# Reading an antibody interface with Nosema bombycis tRNA-intron lyase

The starting design is an antibody Fv modelled against tRNA-intron lyase from Nosema bombycis, with CDR-H3 lying across target strands and the light-chain loops alongside. All structures and binding effects here are predictions, not measurements, and may be mistaken.

Target, possibly a single domain: MVSLKSYAESLGFFVSDGFKYGVDLLLYTDHPSKVHSKYALLLDRNQSFFEIVAIQRVCCSVNKRLIFVKENEGKYEFYWIRRSINLNKKWDE

Starting Fv: VH: QVQLVESGAEVKKPGSSVKVSCKASGGTFSRSGFSWVRQAPGQGPEWMGGITPIFDTIKYAPKFQGRVTITADDFAGTVYMELSSLRSEDTAMYYCAKRPDFFFDLTPDVWGKGTTVTVSS VL: QSVLTQPPSVSAAPGQKVTISCSGSSSNIEGNFVSWYQQLPGTAPKLLIYDNNYRPSGIPDRFSGSKSGTSATLGITGLQTGDEADYYCGTDDFGGSDQYVFGGGTKLTVL

Folding the sequences together gives this model.
């Protein structure tokens, strides 16, 4: 199985580490000298709900889309974590 | 630089169908995302749906679900939109648009010039 | 009817400042990223602002975007007669099926 970094590069993204934002990778749609990163990739490590909410708030504050990544049967599955975890609405609704 | 060219203007009768094509050139078609957007005279744009050819992923706006079919021909580098059961309110300018990437961003970034579909007797 | 609400029109004199509002909900504006489009008469819409407040190359910095809660705002300073156009907001919406939605538009008149 290829690494997530190599897989993202094969899709045409420029990639850097995401440690500053508490995520694994940052994806750029063009060279990082020309654009800000657009996606923040977080690998599934069974993070707690509160941990994911904290990461999502950081990503939102800097205009990055948080993408949760699962490895399933040798493939990567991508899920956009939106700010739908709003305090005004229960997450089970 | 990606260029988008829609097929020519069409005049259709109510109850018929129209199929509009959009030839994309100057980029990598398989790694692009595309949308169809229409705009009736004097009104705002309306997103109809989109396609990501590499994943064969198609999304439709609920308003058009059941009447619109979006397809792609990777070999021809062309995206198609077919709208059936035409009514007079379907008279509009129809645009194809390229998204900023093929991933999650649905934003219509680069727009074609559009093509007119007129529905009248 | 538009999911996103904009005032139908705004006007100001050359050199002045205007803002155009866009009201939505938690499933679109608040939860996602807002774009703005300029449509000059007889032309296709053109991307003016993306990801809430970023400008594409070639868009002057007198155009700005911001977002707070369920509302977004386009700001235009140093108004020019060439800015007379229709302006639309747009964003992803996940209140039902995933889709993209636009505002109904705001006609800017430069007096």

H: and L: mark the heavy and light chains, each numbered sequentially. Residues without a prefix belong to the target.

In CDR-H3, H:F102, H:F103 and H:F104 cover a largely hydrophobic surface that includes L11, F13, Y39, I67, F78 and W80. Flanking them, H:D101 forms a salt bridge with K38, and H:D105 pairs with K38 and R65. The light chain reaches N63, R65, W80 and R82.

## H:F104I

Isoleucine at this CDR-H3 position is computed to be unfavorable. The phenylalanine touches Y39, I67, F78, Y79 and W80 and makes a backbone hydrogen bond to Y39. The variant cannot be placed reliably, perhaps because a smaller, branched side chain cannot span that surface.

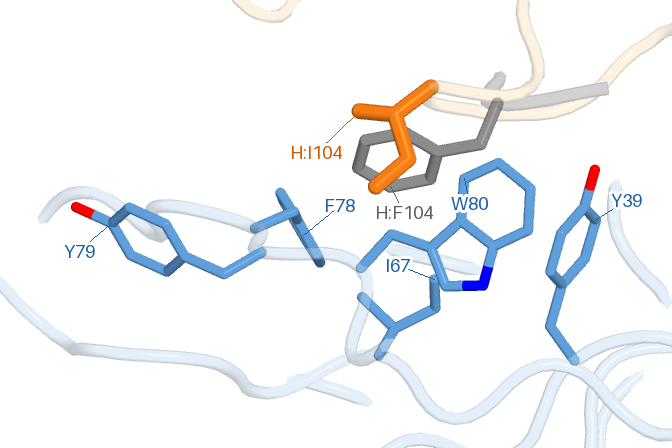
H:F104I, with the old side chain gray, the new one orange, and target residues Y39, I67, F78, Y79 and W80 blue. In every panel, a dashed line is a polar contact in that particular model; a bond that most other predictions lack is treated as absent in the text.

## H:F102Y and L:N52D

This pair is computed to be unfavorable. H:F102 rests against L11 and F13, while L:N52 in CDR-L2 hydrogen bonds to N63. With no dependable model of the new complex, neither the added hydroxyl nor the added charge can be singled out.

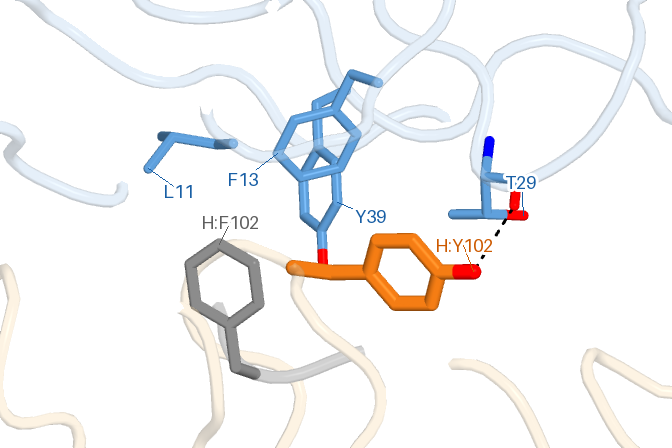
H:F102Y near L11, F13, T29 and Y39.

## L:F94L

The computed effect of this CDR-L3 replacement is roughly neutral. Leucine keeps the contact with R82 and drops S84, suggesting that the latter adds little. The starting Fv remains the working design.

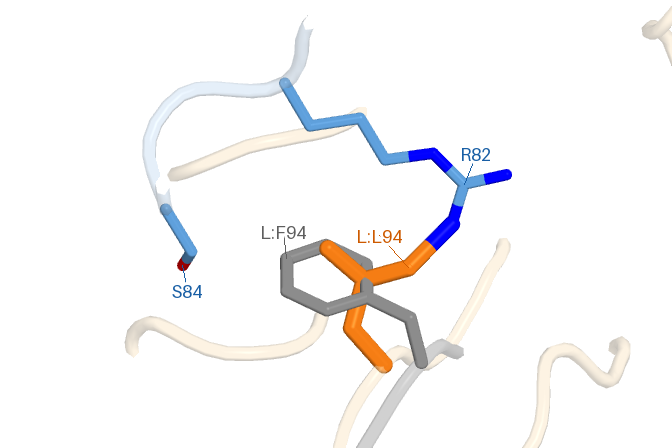
L:F94L beside R82 and S84.

## H:F102I

Isoleucine here is computed to be favorable and enters the working design. It retains L11 but leaves F13, and the Fv shifts. H:F103 reaches L27, and H:F104 and L:N32 gain hydrogen bonds to R65, while some contacts with Y39 and Y79 disappear. The smaller hydrophobe may let its neighbors settle better.

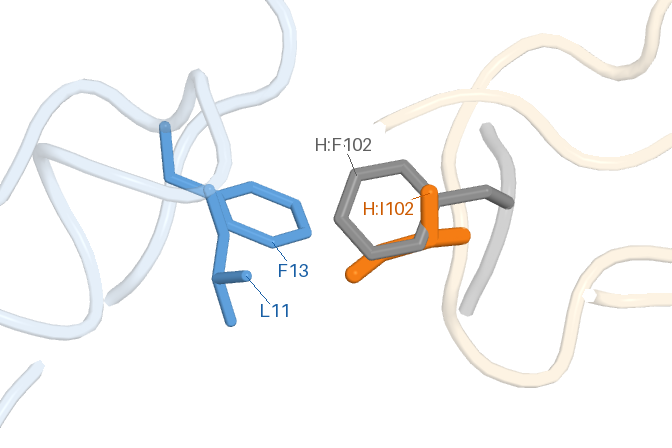
H:F102I with L11 and F13.

## L:N32G

Glycine in CDR-L1 is computed to be strongly favorable and is carried forward. The asparagine's hydrogen bond to R65 goes, and glycine makes no lasting contact. The Fv moves again, engaging CDR-H2: H:F55 meets L11 and W91, and H:T57 hydrogen bonds to the D92 backbone. The benefit plausibly comes from this repositioning.

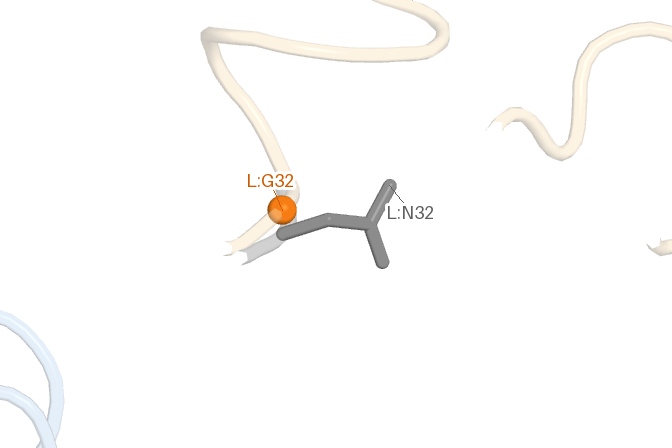
L:N32G with the old binder overlaid on the new pose and no target residue near enough to draw.

## H:S32L and H:D56G

Together, these CDR-H1 and CDR-H2 replacements are computed to be favorable, and both are kept. Neither position consistently touches the target before or after. H:R31 gains G12, while H:F55 loses W91 and H:T57 loses D92. These contacts do not explain the improvement.

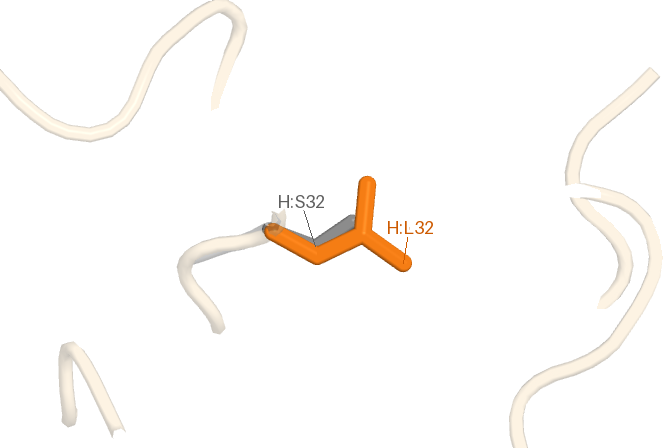
H:S32L, with no target residue within drawing distance.

## H:F104R and L:F94W

The combination is computed to be strongly unfavorable and yields no trustworthy placement. Arginine puts a charge where H:F104 lies against Y39, I67 and W80, a plausible cost. However, tryptophan also adds bulk where L:F94 meets R82, so the cause is unresolved.

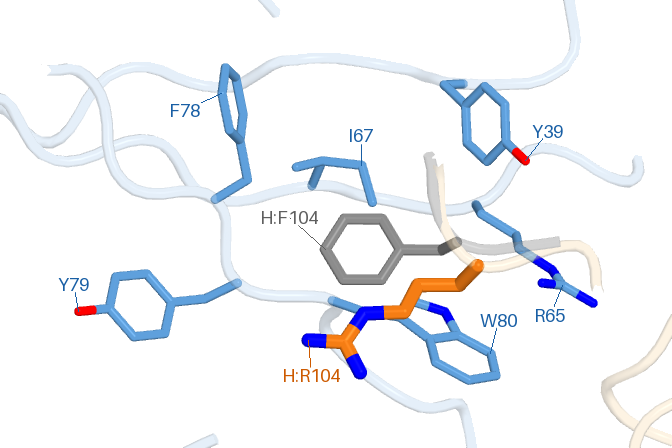
H:F104R among Y39, R65, I67, F78, Y79 and W80.

## L:D51Y

Tyrosine at this CDR-L2 site is computed to be very unfavorable. It touches K38 and hydrogen bonds to the backbones of S37 and N63, but gives up the aspartate's salt bridge with R65. H:D105 also loses its bridge to R65. Although L:D92 picks up that arginine, the original charge arrangement appears to suit it better.

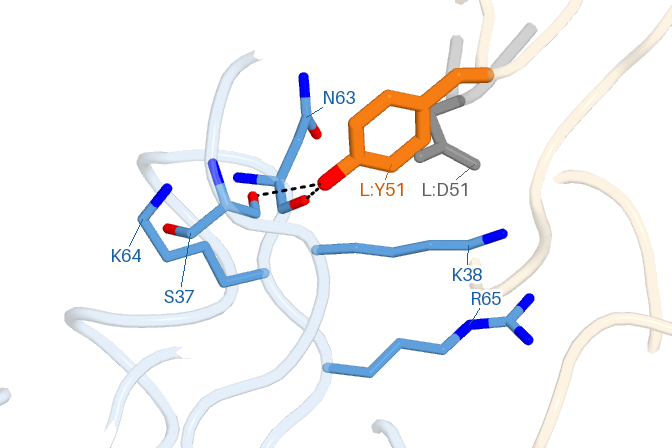
L:D51Y near S37, K38, N63, K64 and R65.

## H:D105F

This CDR-H3 replacement is computed to be strongly unfavorable. Aspartate pairs with K38 and R65 and makes a backbone hydrogen bond to Y39, whereas phenylalanine contacts only W80. Aromatic packing seems a poor trade for an acid between positive side chains.

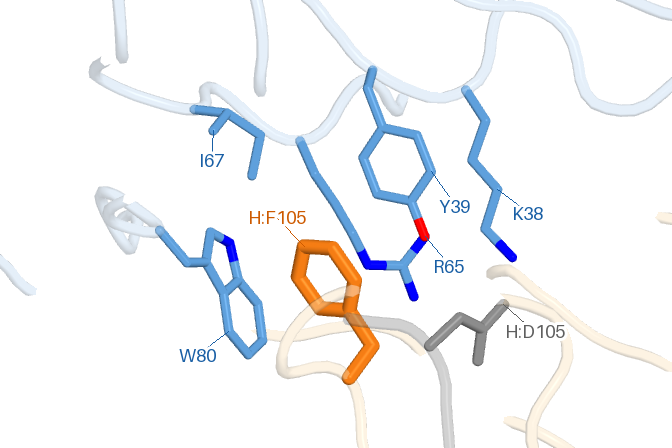
H:D105F with K38, Y39, R65, I67 and W80.

## H:D101L

Leucine in place of the other flanking aspartate is computed to be unfavorable by a wide margin. It still touches F13, T29 and Y39 and lies against K38, but the K38 salt bridge and Y39 hydrogen bond vanish. H:F104 loses Y39 too. Filling the space is apparently not enough.

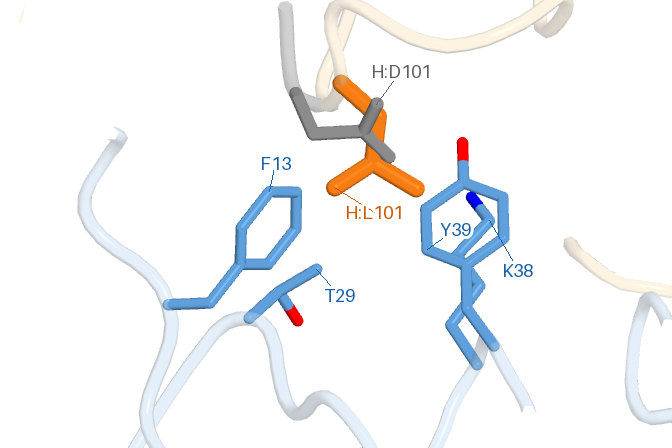
H:D101L beside F13, T29, K38 and Y39.

## H:D101N

Asparagine at the same site is also computed to be strongly unfavorable. Similar in shape to aspartate but uncharged, it keeps the Y39 hydrogen bond while losing the K38 salt bridge and the T29 contact. This points to charge as important, though the Fv also shifts.

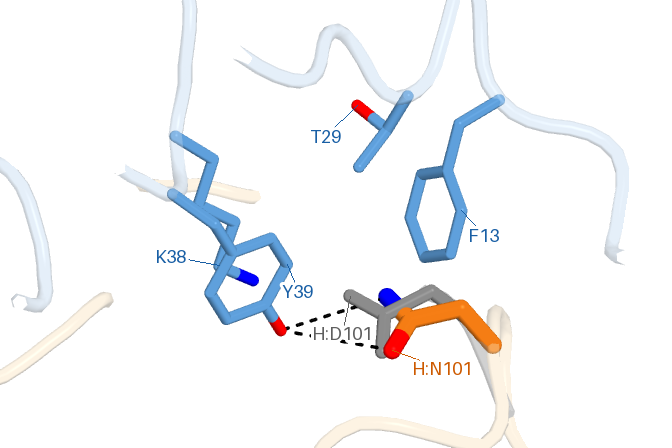
H:D101N beside F13, T29, K38 and Y39.

## H:D101E and H:F103Y

These replacements are computed to be highly unfavorable together, leaving the binding geometry uncertain. Glutamate keeps the charge that pairs with K38 but extends it. Tyrosine adds a hydroxyl where H:F103 nestles among F13, L27, Y39, I67 and F78. Either could disturb a close fit.

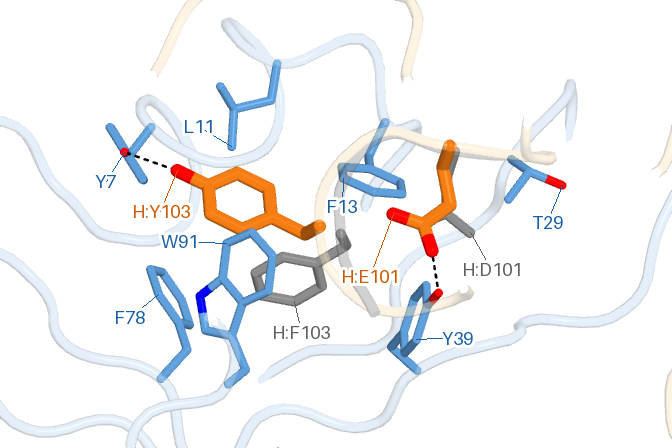
H:F103Y and H:D101E with target residues including F13, T29, Y39 and F78.

## L:D92W

Tryptophan at this CDR-L3 position is computed to be strongly unfavorable. The aspartate touches W80, and the variant has no reliable placement. The large ring may crowd the interface, but there are no new contacts to confirm that.

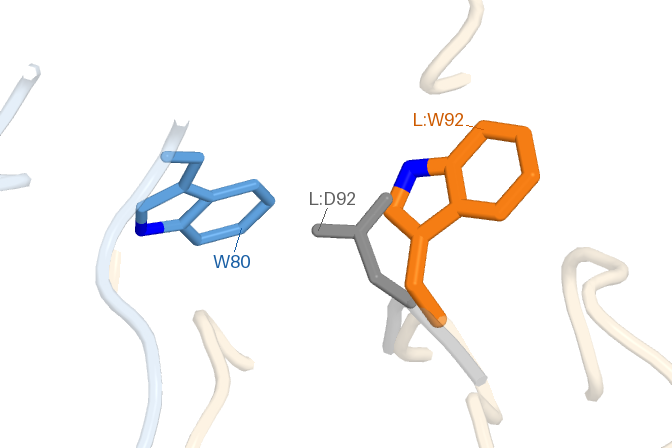
L:D92W near W80, with the variant overlaid on the earlier design's pose.

## H:F103V and L:D51Y

The computed effect of this pair is very unfavorable, and no credible complex emerges. Valine offers less surface to the hydrophobic patch around F13, I67 and F78, while tyrosine removes an acidic partner of R65. Since L:D51Y is costly alone, valine's share is unknown.

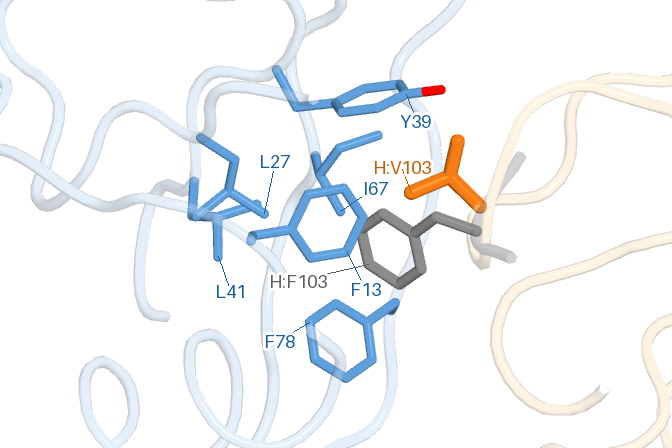
H:F103V among F13, L27, Y39, L41, I67 and F78.

## H:D105S and L:D51L

Replacing these aspartates together is computed to be strongly unfavorable. Both pair with R65 in the working design, and H:D105 also pairs with K38. The variant's position is uncertain, but lost charge complementarity fits the earlier results at each site.

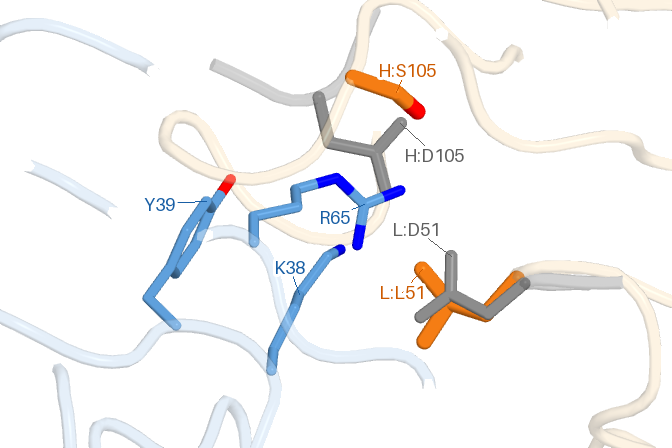
L:D51L and H:D105S near K38, Y39 and R65, with the variant overlaid on the earlier design's pose.

## H:F104I and L:Y54W

This variant is computed to be highly unfavorable. Isoleucine still touches Y39, I67 and W80 but loses F78, Y79 and the backbone hydrogen bond to Y39. In CDR-L2, tryptophan lets go of the tyrosine's H36 contact. The reduced coverage agrees with the result for H:F104I alone, though both replacements may contribute.

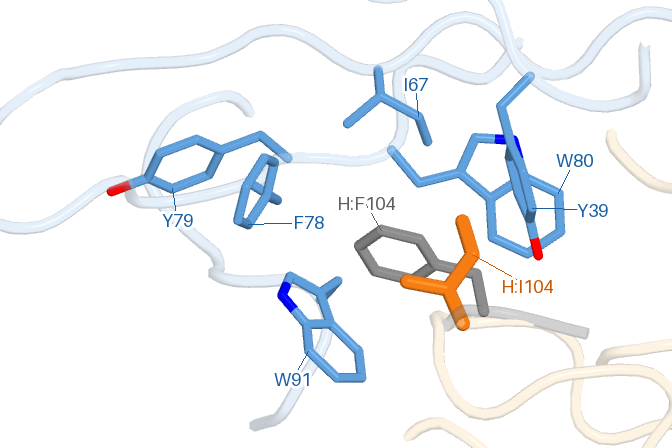
H:F104I with Y39, I67, F78, Y79, W80 and W91.

## H:I58T and H:P100Y

This pair is computed to be favorable, and both join the working design. In CDR-H3, proline only grazes T29 and K38, whereas tyrosine settles against T29. Neither side chain at the CDR-H2 site makes a persistent contact.

Elsewhere, H:F55 gains W91 and E93, and H:T57 hydrogen bonds to the E93 backbone, while H:R31 leaves G12, H:D101 leaves T29 and L:D92 leaves W80. Added packing or loop adjustment could explain the gain, and neither replacement is tested alone.

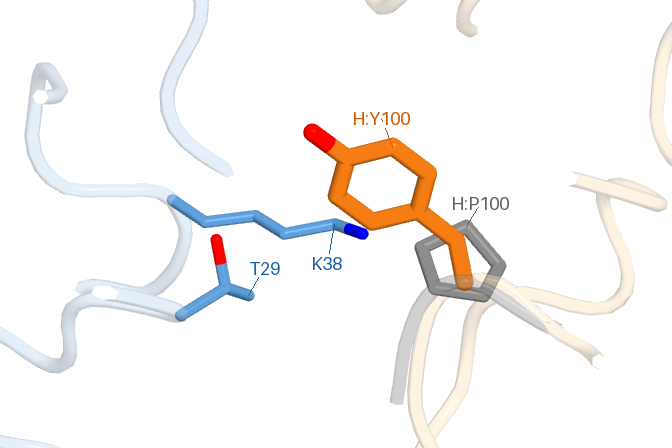
H:P100Y beside T29 and K38.

## H:D105W and L:E30D

Combined, these are computed to be strongly unfavorable. The Fv shifts, and tryptophan touches D92 instead of K38, R65 and Y39. In CDR-L1, a backbone hydrogen bond to R82 gives way to a salt bridge with R83. Losing H:D105 is a likely cost, given the other variants there, but L:E30D may also matter.

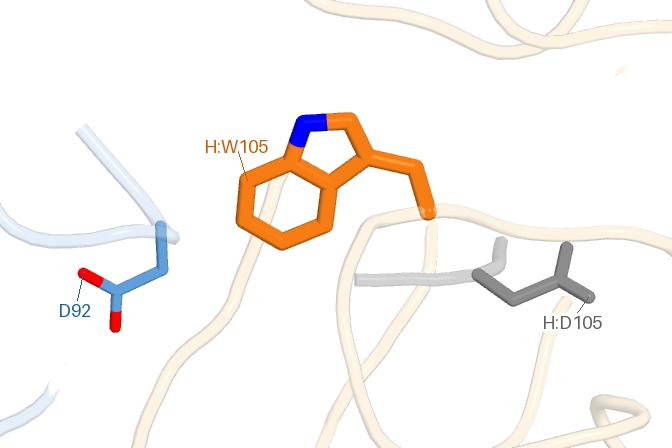
H:D105W near D92, with the old binder overlaid on the new pose.

## The resulting design

The best design carries H:S32L, H:D56G, H:I58T, H:P100Y, H:F102I and L:N32G. It is computed to be far more favorable than the start, and its interface is predicted with confidence.

Final Fv: VH: QVQLVESGAEVKKPGSSVKVSCKASGGTFSRLGFSWVRQAPGQGPEWMGGITPIFGTTKYAPKFQGRVTITADDFAGTVYMELSSLRSEDTAMYYCAKRYDIFFDLTPDVWGKGTTVTVSS VL: QSVLTQPPSVSAAPGQKVTISCSGSSSNIEGGFVSWYQQLPGTAPKLLIYDNNYRPSGIPDRFSGSKSGTSATLGITGLQTGDEADYYCGTDDFGGSDQYVFGGGTKLTVL

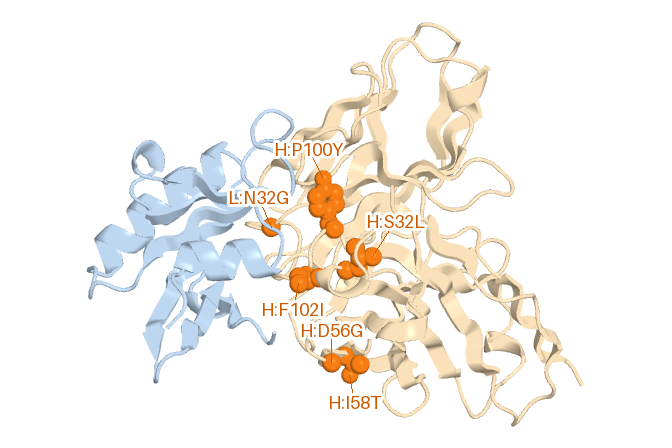
The whole final complex, with the target pale blue, the binder pale orange and side chains that differ from the start as orange spheres.

## What this target wants from a binder

The predictions favor a hydrophobic CDR-H3 center flanked by acids. H:F103 and H:F104 cover Y39, I67, F78 and W91, with H:F104 extending to W80. The case for phenylalanine is firmer at H:F104, because H:F103 is never replaced alone. Aspartate is favored at H:D101, H:D105 and L:D51, facing K38 and R65.

Around this core, the models favor isoleucine at H:102 against L11 and glycine at L:32, with CDR-H2 reaching the target's C-terminal end. Tyrosine at H:100 meets T29, but is supported only alongside H:I58T.

The predictions argue against shrinking or charging H:F104, putting tryptophan at L:92, or trading the acids facing K38 and R65 for neutral side chains, even ones that preserve packing or hydrogen bonding.